The surface this binder covers is a stretch of helix and the neighboring strands on a DUF2513 domain-containing protein from Bacillota. The binder is a helical miniprotein of 88 residues. Every structure and binding effect described here comes from computation, and none has been measured.

Target sequence: MIDVFNTEFELLLRILLILNSSGIKKVSSDRIAAIDFITVYGKDFGVSDHNLHGDNDFRFSEFTCRRDLITKAIKTLVIDGLVKVTCLKTGFFYSISDTGRKYCSKFNNTYADAYSAIVENTLTYIDKTSDRYLANQINSYSIIALQG

Starting binder: MISEDERERLIKRFYRQVVEILEEYPEKKREFKRAYRKYRKRLLNKDDKEDVAKFFQNLAYEVLDLDEDDGKAYREVNERLSKILSEQ

Modelled complex:
């Protein structure tokens, strides 16, 4: 069932759910990518009892390929008015719009429910962790996985 | 709420400001004009001047493919549109 919408719709939905759970906080694209990865593979990071995309041997390769897709998805969400963009000296940051929050409240779907529940744990896990530290941790895991 | 005439005047003015900033980026200027034609009907649903400005800010973000750490053109769009909003 989820496979019919797996690539584009699923990523758009996950980004919206991350930002909806983040409230009024403004989040960089790097942090969005890290939150999505940790949430999807939540067992690996201790934030869930299982990995939402299974125990795929290529999960760390998936992270390295996903950055362009996330940027494209964010642009779609911004032009559709579901995500707000703020440009600071340190880069672009994103937050959910009122329209985006309303859109999230209309989802009634098992994957969205499971993802949202794990996102709350992910946000707690990373609450005091910098964007740079998170990116380095995931990159380190990706390098180790590729070498093994 | 803004009148239809005020909305049209703001649209022309905001459009010109974005195009002017993008003169240094000819490919992005072309992409902006194309994106404007694609999405311009959404302006009919905008009820206040801030929403009209946000349309152009979002459209500029859509076509700007600059490094996320260097958003100079996007910030200049925001600054110019904000100045126009504060006049009205």
């Amino acid at each position: 069932m989820i496979d019919v919408f797996n690539t584009e719709f699923e990523l758009l939905l996950r980004i919206l759910l991350i930002l909806n759970s983040s409230g009024i906080k403004k989040v960089s694209s790097d942090r969005i990518a890290a939150i999505d990865f940790i949430t999807v593979y939540g067992k690996d990071f201790g934030v869930s009892d299982h990995n939402l995309h299974g125990d795929n041997d290529f999960r760390f390769s998936e992270f390295t390929c996903r950055r362009d897709l996330i940027t494209k998805a964010i642009k779609t969400l911004v032009i559709d008015g579901l995500v707000k963009v703020t440009c600071l000296k340190t880069g672009f940051f994103y937050s959910i719009s009122d329209t985006g929050r309303k859109y999230c409240s209309k989802f009634n779907n098992t994957y969205a429910d499971a993802y949202s529940a794990i996102v709350e744990n992910t946000l707690t896990y990373i609450d005091k962790t910098s964007d740079r530290y998170l990116a380095n941790q995931i990159n380190s895991y990706s390098i180790i996985a590729l070498q093994g | 709420m803004i009148s239809e005439d005020e909305r049209e005047r703001l649209i022309k003015r905001f459009y010109r400001q974005v195009v002017e900033i993008l003169e240094e980026y000819p490919e992005k200027k072309r992409e902006f004009k194309r994106a404007y034609r694609k999405y311009r009907k959404r302006l009919l649903n905008k009820d206040d001047k801030e929403d009209v400005a946000k349309f152009f800010q979002n459209l500029a973000y859509e076509v700007l493919d600059l490094d996320e750490d260097d958003g100079k053109a996007y910030r200049e769009v925001n600054e110019r549109l904000s100045k126009i909003l504060s006049e009205q």

On the target, the helix supplies T71, I74, K75, V78, I79 and D80. The strands add V85, C87, L88, G91, F92 and Y94, with T90 in a loop. All mutations are in the binder, and each candidate is compared with the parent sequence, meaning the best design up to that point.

## Candidate 1: Y74F/R75K

Y74F removes a hydroxyl from the binder's fourth helix, and R75K swaps the positive residue next door for another. The starting binder has no reliable placement on the target, so neither old residue has a known partner. Is this variant a predicted upgrade or downgrade for binding?

A downgrade. The placement stays uncertain, and nothing separates the effects of the two mutations.

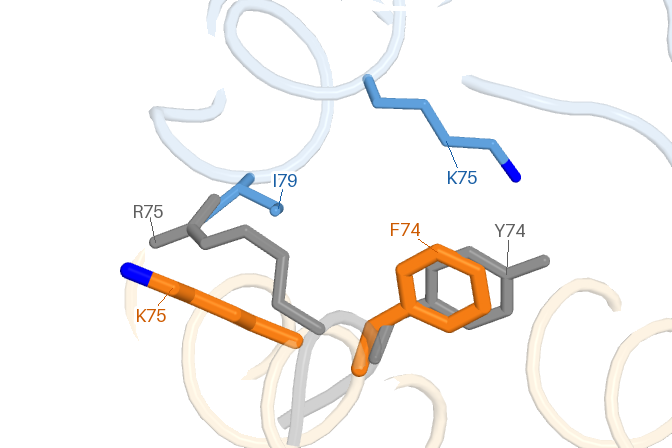
Y74F/R75K near target K75 and I79, with the old binder laid onto the new pose, old side chains in gray, new ones in orange and target residues in blue. Dashes in these pictures mark polar contacts in a single prediction; some don't hold up in repeat predictions, and the text doesn't count them.

## Candidate 2: Y74K

Y74K replaces the same tyrosine, still without known contacts, with a flexible, charged chain. Is the modelled binding tighter or looser?

Looser. Losing the ring may matter, but with no dependable model of the complex, that is only a guess.

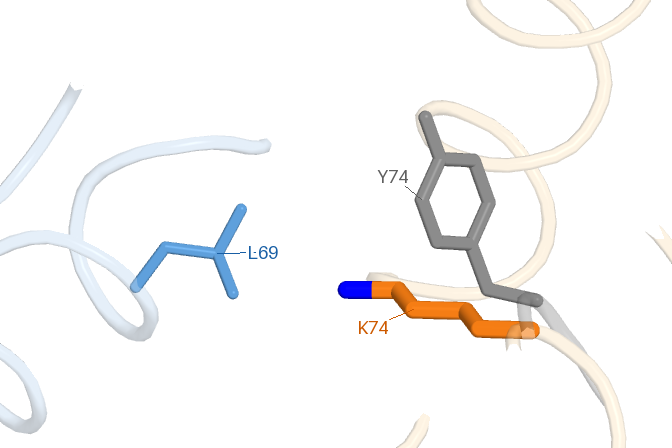
Y74K near target L69, with the old binder laid onto the new pose.

## Candidate 3: Y61L

Y61L puts a smaller hydrophobic residue in the third helix, where the tyrosine's partners are likewise unknown. Going by the prediction, should it enter an affinity-maturation round?

No; it seems to undermine binding. The binder still finds no clear position, so there are no contacts to explain why.

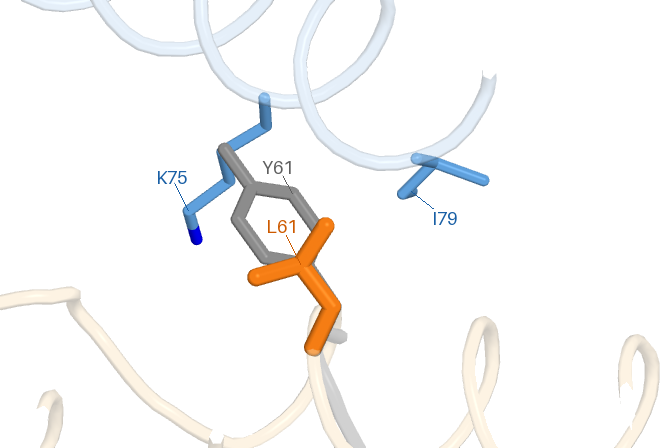
Y61L near target K75 and I79, with the old binder laid onto the new pose.

## Candidate 4: N78S

N78S shortens a polar side chain in the binder's fourth helix that has no established contacts. Does it compute as an upgrade or a downgrade?

Neither; a sideways move. The complex remains ill defined, and the starting sequence stays the parent.

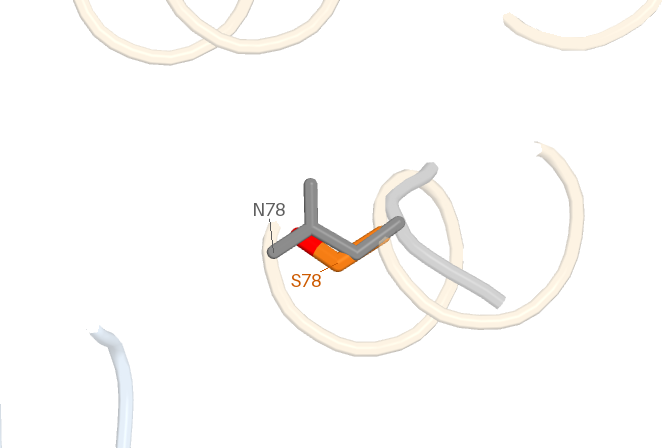
N78S, with no target residue close enough to be drawn.

## Candidate 5: L66Q

L66Q makes a hydrophobic residue polar in the loop between the third and fourth helices. The leucine has no assignable partner. Should we expect tighter or looser binding?

Much tighter, and the binder now takes up a well-defined position. Q66 itself only grazes target S29 and F92, too little to explain so large a change. Perhaps glutamine suits an exposed loop better, or lets it adopt a shape that presents the flanking helices to the target. L66Q joins the parent sequence.

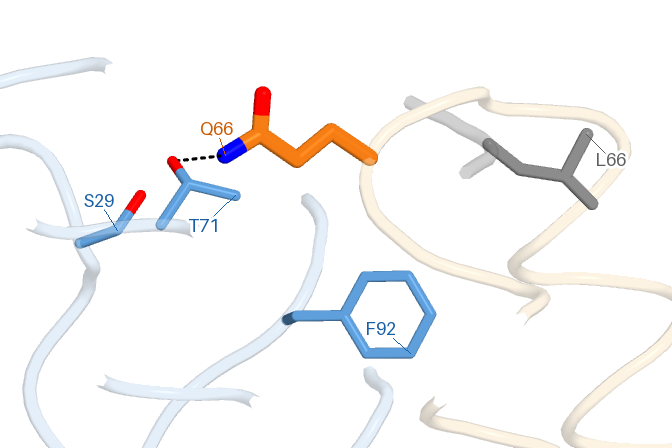
L66Q near target S29, T71 and F92, with the old binder laid onto the new pose.

## Candidate 6: Y39M

Y39, in the second helix, rests against target I79. Y39M exchanges its ring for a flexible hydrophobic chain. Do the predictions recommend it for affinity maturation?

No; it appears to weaken binding. M39 still touches I79, and binder L64 even gains a backbone hydrogen bond to target K75, so the contacts do not account for the loss. Methionine's flexibility may make it costlier to hold in place.

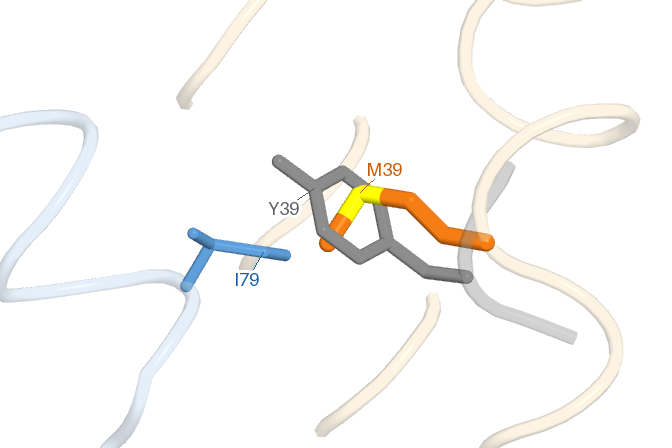
Y39M beside target I79.

## Candidate 7: E62V

E62, in the third helix, hydrogen-bonds to target K75 through its backbone. E62V replaces its acidic side chain with a short, branched hydrophobic one. For predicted binding, is that an upgrade or a downgrade?

An upgrade. V62 keeps the backbone bond and now nestles against K75 and I79. A lysine might seem to call for an acidic partner, but much of its side chain is hydrocarbon, and valine probably benefits from covering that stem along with the isoleucine. E62V is carried forward.

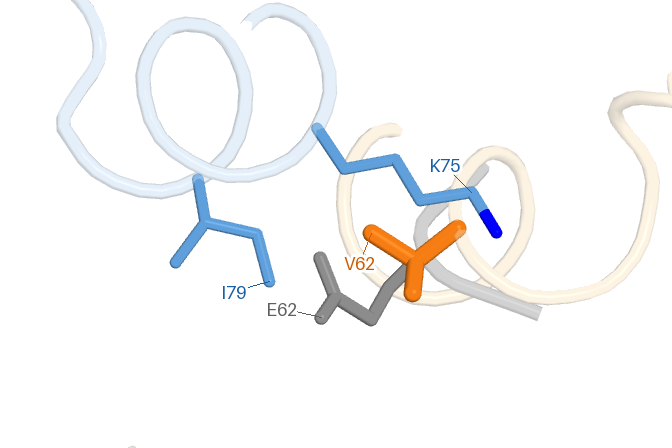
E62V beside target K75 and I79.

## Candidate 8: D67S

Loop residue D67 makes no lasting contact with the target, and D67S removes its charge. Does the model bind tighter or looser?

Neither, really. Serine does not engage the target either, which likely explains the indifference. The parent keeps D67.

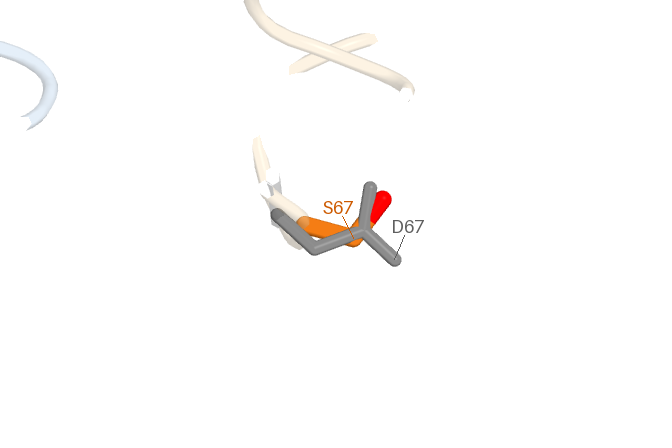
D67S, with no target residue near enough to show.

## Candidate 9: Y39L

Y39L offers leucine in place of the tyrosine that leans on target I79. On the computed evidence, does it belong in a maturation round?

Optional; binding seems unaffected. L39 maintains the I79 contact, so a ring appears unnecessary here. Elsewhere, binder D65 loses its packing and salt bridge with target K75 at no evident net cost. The parent is unchanged.

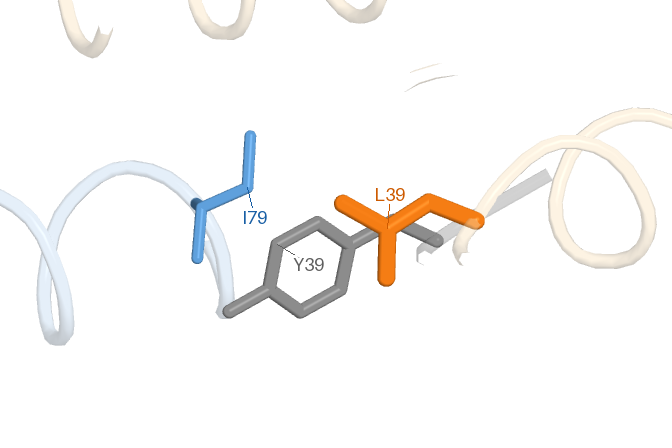
Y39L beside target I79.

## Candidate 10: V62N/D67P

V62 lies against target K75 and I79 and makes a backbone hydrogen bond to K75, while D67 has no steady partner. V62N/D67P makes the first polar and stiffens the loop at the second. Is the pair a modelled upgrade or downgrade?

Neither; it comes out about level and is not kept. N62 retains the backbone bond but loses the packing, while P67 picks up contact with target F92. A loss and a gain may be cancelling, though neither mutation is tried alone.

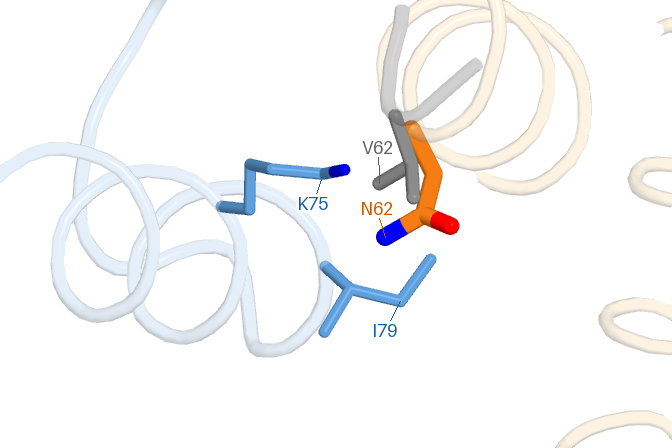
V62N beside target K75 and I79.

## Candidate 11: R42Q/Y74L

R42, in the second helix, hydrogen-bonds to the backbone of target I79 and forms a salt bridge with D80. Binder Y74 sits against target C87 and F92. R42Q/Y74L removes both the charge and the ring. Is binding predicted to tighten or loosen?

It loosens. Q42 preserves the hydrogen bond but not the salt bridge, and L74 touches the same residues as before with a smaller side chain. Either the missing charge or a poorer fit against the strands could be responsible.

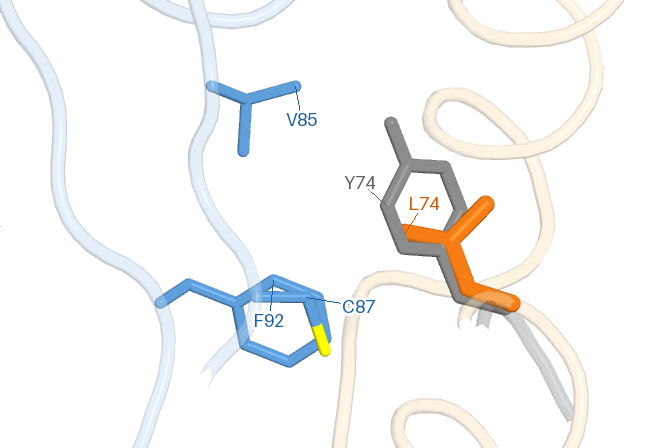
Y74L beside target V85, C87 and F92.

## Candidate 12: N58W/Y74F

N58, in the third helix, touches target V78 and hydrogen-bonds to its backbone, while Y74 covers target C87 and F92. N58W/Y74F adds a bulky ring at one site and trims a hydroxyl at the other. Would the predictions send it on to affinity maturation?

No; it seems to undermine binding severely, and the binder no longer has a reliable placement. Tryptophan may be too large for the space beside V78. However, Y74F also appears in the unfavorable first candidate, so the blame cannot be assigned to N58W alone.

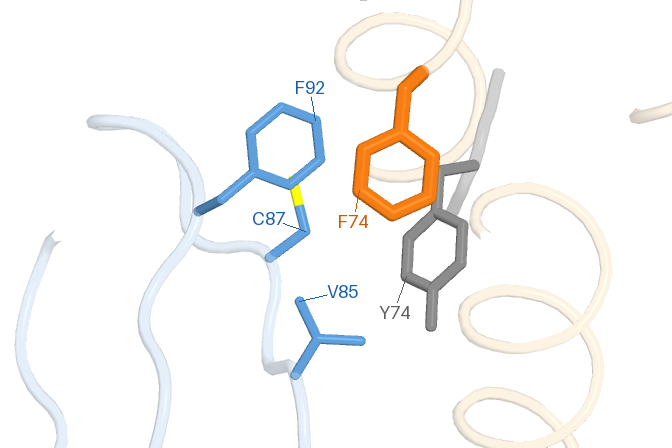
Y74F beside target V85, C87 and F92.

## Candidate 13: D65E

Loop residue D65 lies against target K75 and forms a salt bridge with it. D65E lengthens the side chain and keeps the charge. Upgrade or downgrade, in predicted binding?

Neither; another sideways move. E65 retains both interactions and adds a backbone hydrogen bond to K75 and contact with F92. Extra contacts from a flexible loop residue may be worth little, and D65 stays.

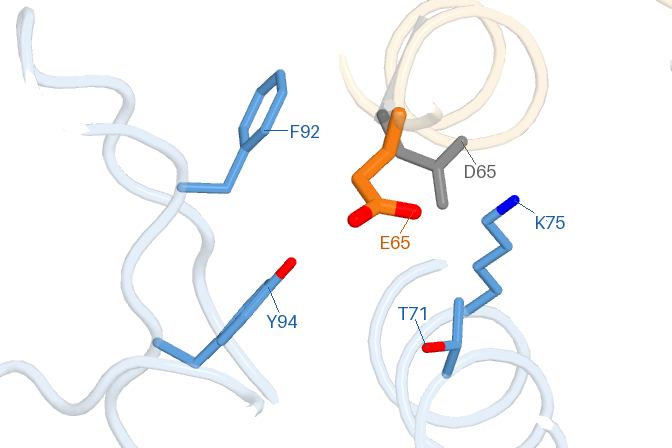
D65E among target T71, K75, F92 and Y94.

## Candidate 14: R42Y

R42Y puts a neutral aromatic residue in place of the arginine that bonds to the target's I79 backbone and pairs with D80. Is the computed binding tighter or looser?

About the same, so the parent keeps R42. Y42 gives up both interactions and hydrogen-bonds to D80 instead, while binder D65 again lets go of target K75. A positive charge at 42 thus looks dispensable, perhaps provided that something still reaches D80.

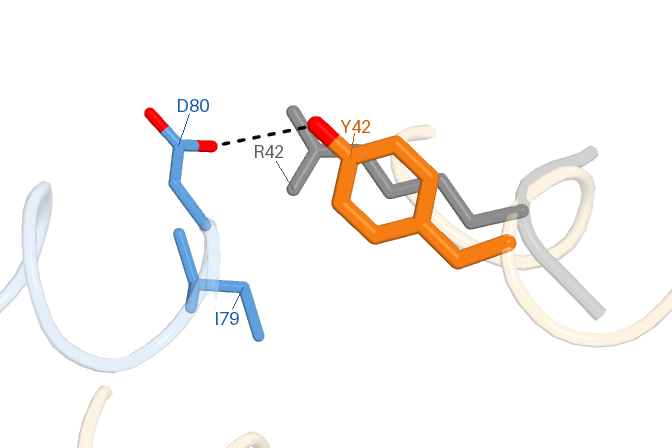
R42Y beside target I79 and D80.

## Candidate 15: Y39I/D67E

Y39 contacts target I79, and D67 stays clear of the target. Y39I/D67E introduces a branched hydrophobic residue and a longer acid. Does the prediction earn this pair a place in affinity maturation?

It is optional, with little apparent effect on binding, and is not carried forward. I39 still meets I79 and E67 finds no partner, consistent with the earlier tolerance of leucine at 39 and serine at 67.

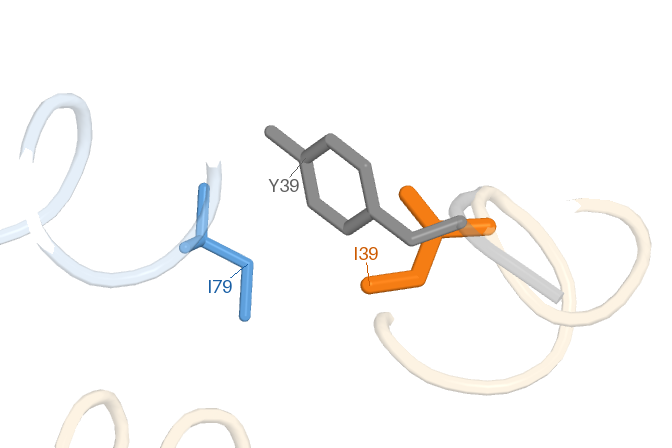
Y39I beside target I79.

## Candidate 16: F55Y/G71Y

F55, in the third helix, has no consistent target contact, and binder G71, in the fourth, only brushes target C87 and F92. F55Y/G71Y places tyrosine at both. Is the expected effect on binding an upgrade or a downgrade?

An upgrade. Y55 rests on target I79 and hydrogen-bonds to its backbone, presumably through the added hydroxyl. Y71 spreads over C87, G91 and F92, likely filling space that glycine leaves empty. Binder L64 gains a backbone hydrogen bond to target K75, while D65 loses its packing and salt bridge there. Either tyrosine could supply the benefit, and both enter the parent sequence.

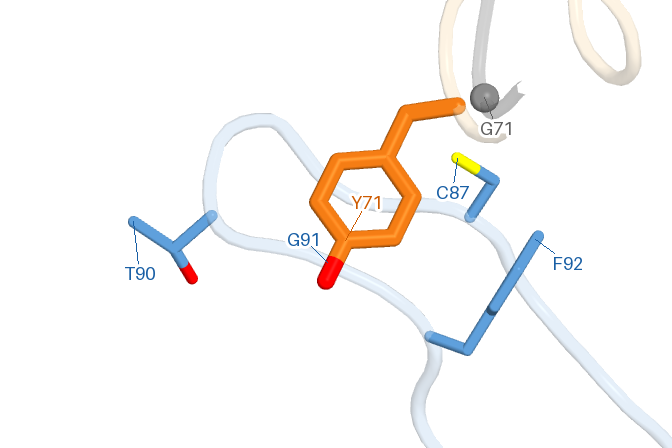
G71Y beside target C87, T90, G91 and F92.

## Candidate 17: Y61L

In the current parent, Y61 is surrounded by target K75, V78, V85, F92 and Y94, and it hydrogen-bonds to Y94. With Y61L in this background, is predicted binding tighter or looser?

Far looser, and the binder's position becomes uncertain. The tyrosine spans the junction between the target's helix and strands, and leucine probably cannot replace either its breadth or its hydrogen bond. The result agrees with the same mutation in the starting binder.

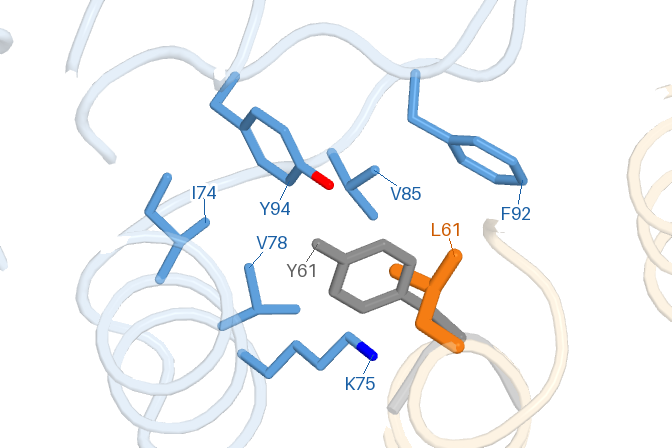
Y61L among target I74, K75, V78, V85, F92 and Y94.

## What the predictions favor

The best design is F55Y/E62V/L66Q/G71Y, with a confidently modelled interface and far better predicted binding than the starting binder.

Final binder: MISEDERERLIKRFYRQVVEILEEYPEKKREFKRAYRKYRKRLLNKDDKEDVAKYFQNLAYVVLDQDEDDYKAYREVNERLSKILSEQ

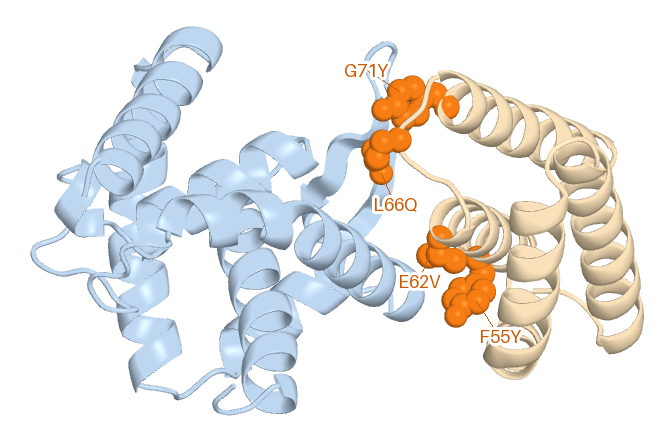
The whole final complex, with the target in pale blue, the binder in pale orange and side chains that differ from the start as orange spheres.

The predictions favor an aromatic anchor where the target's helix meets its strands, with binder Y61 the best-supported choice. Across target C87 and F92 they favor the rings of Y71 and Y74, with binder R75 also touching C87, although the evidence for those rings comes mostly from paired mutations.

Along the target helix, they favor hydrophobic cover for I79 and the stem of K75. Binder V62 reaches both, while Y55, L59 and Y39 gather around I79, and leucine or isoleucine can stand in at 39. Polar groups add to this cover: Y55 and R42 bond to the I79 backbone, R42 or a tyrosine there engages D80, and the backbones of V62 and L64 bond to K75. The binder's loop does much better with glutamine than leucine at 66, while 67 is permissive and the salt bridge from D65 appears expendable.

The choices to avoid are leucine at 61, methionine at 39 and replacements for Y74, since every candidate that changes it fares worse. Bulk at binder N58, which sits against target V78, also deserves caution.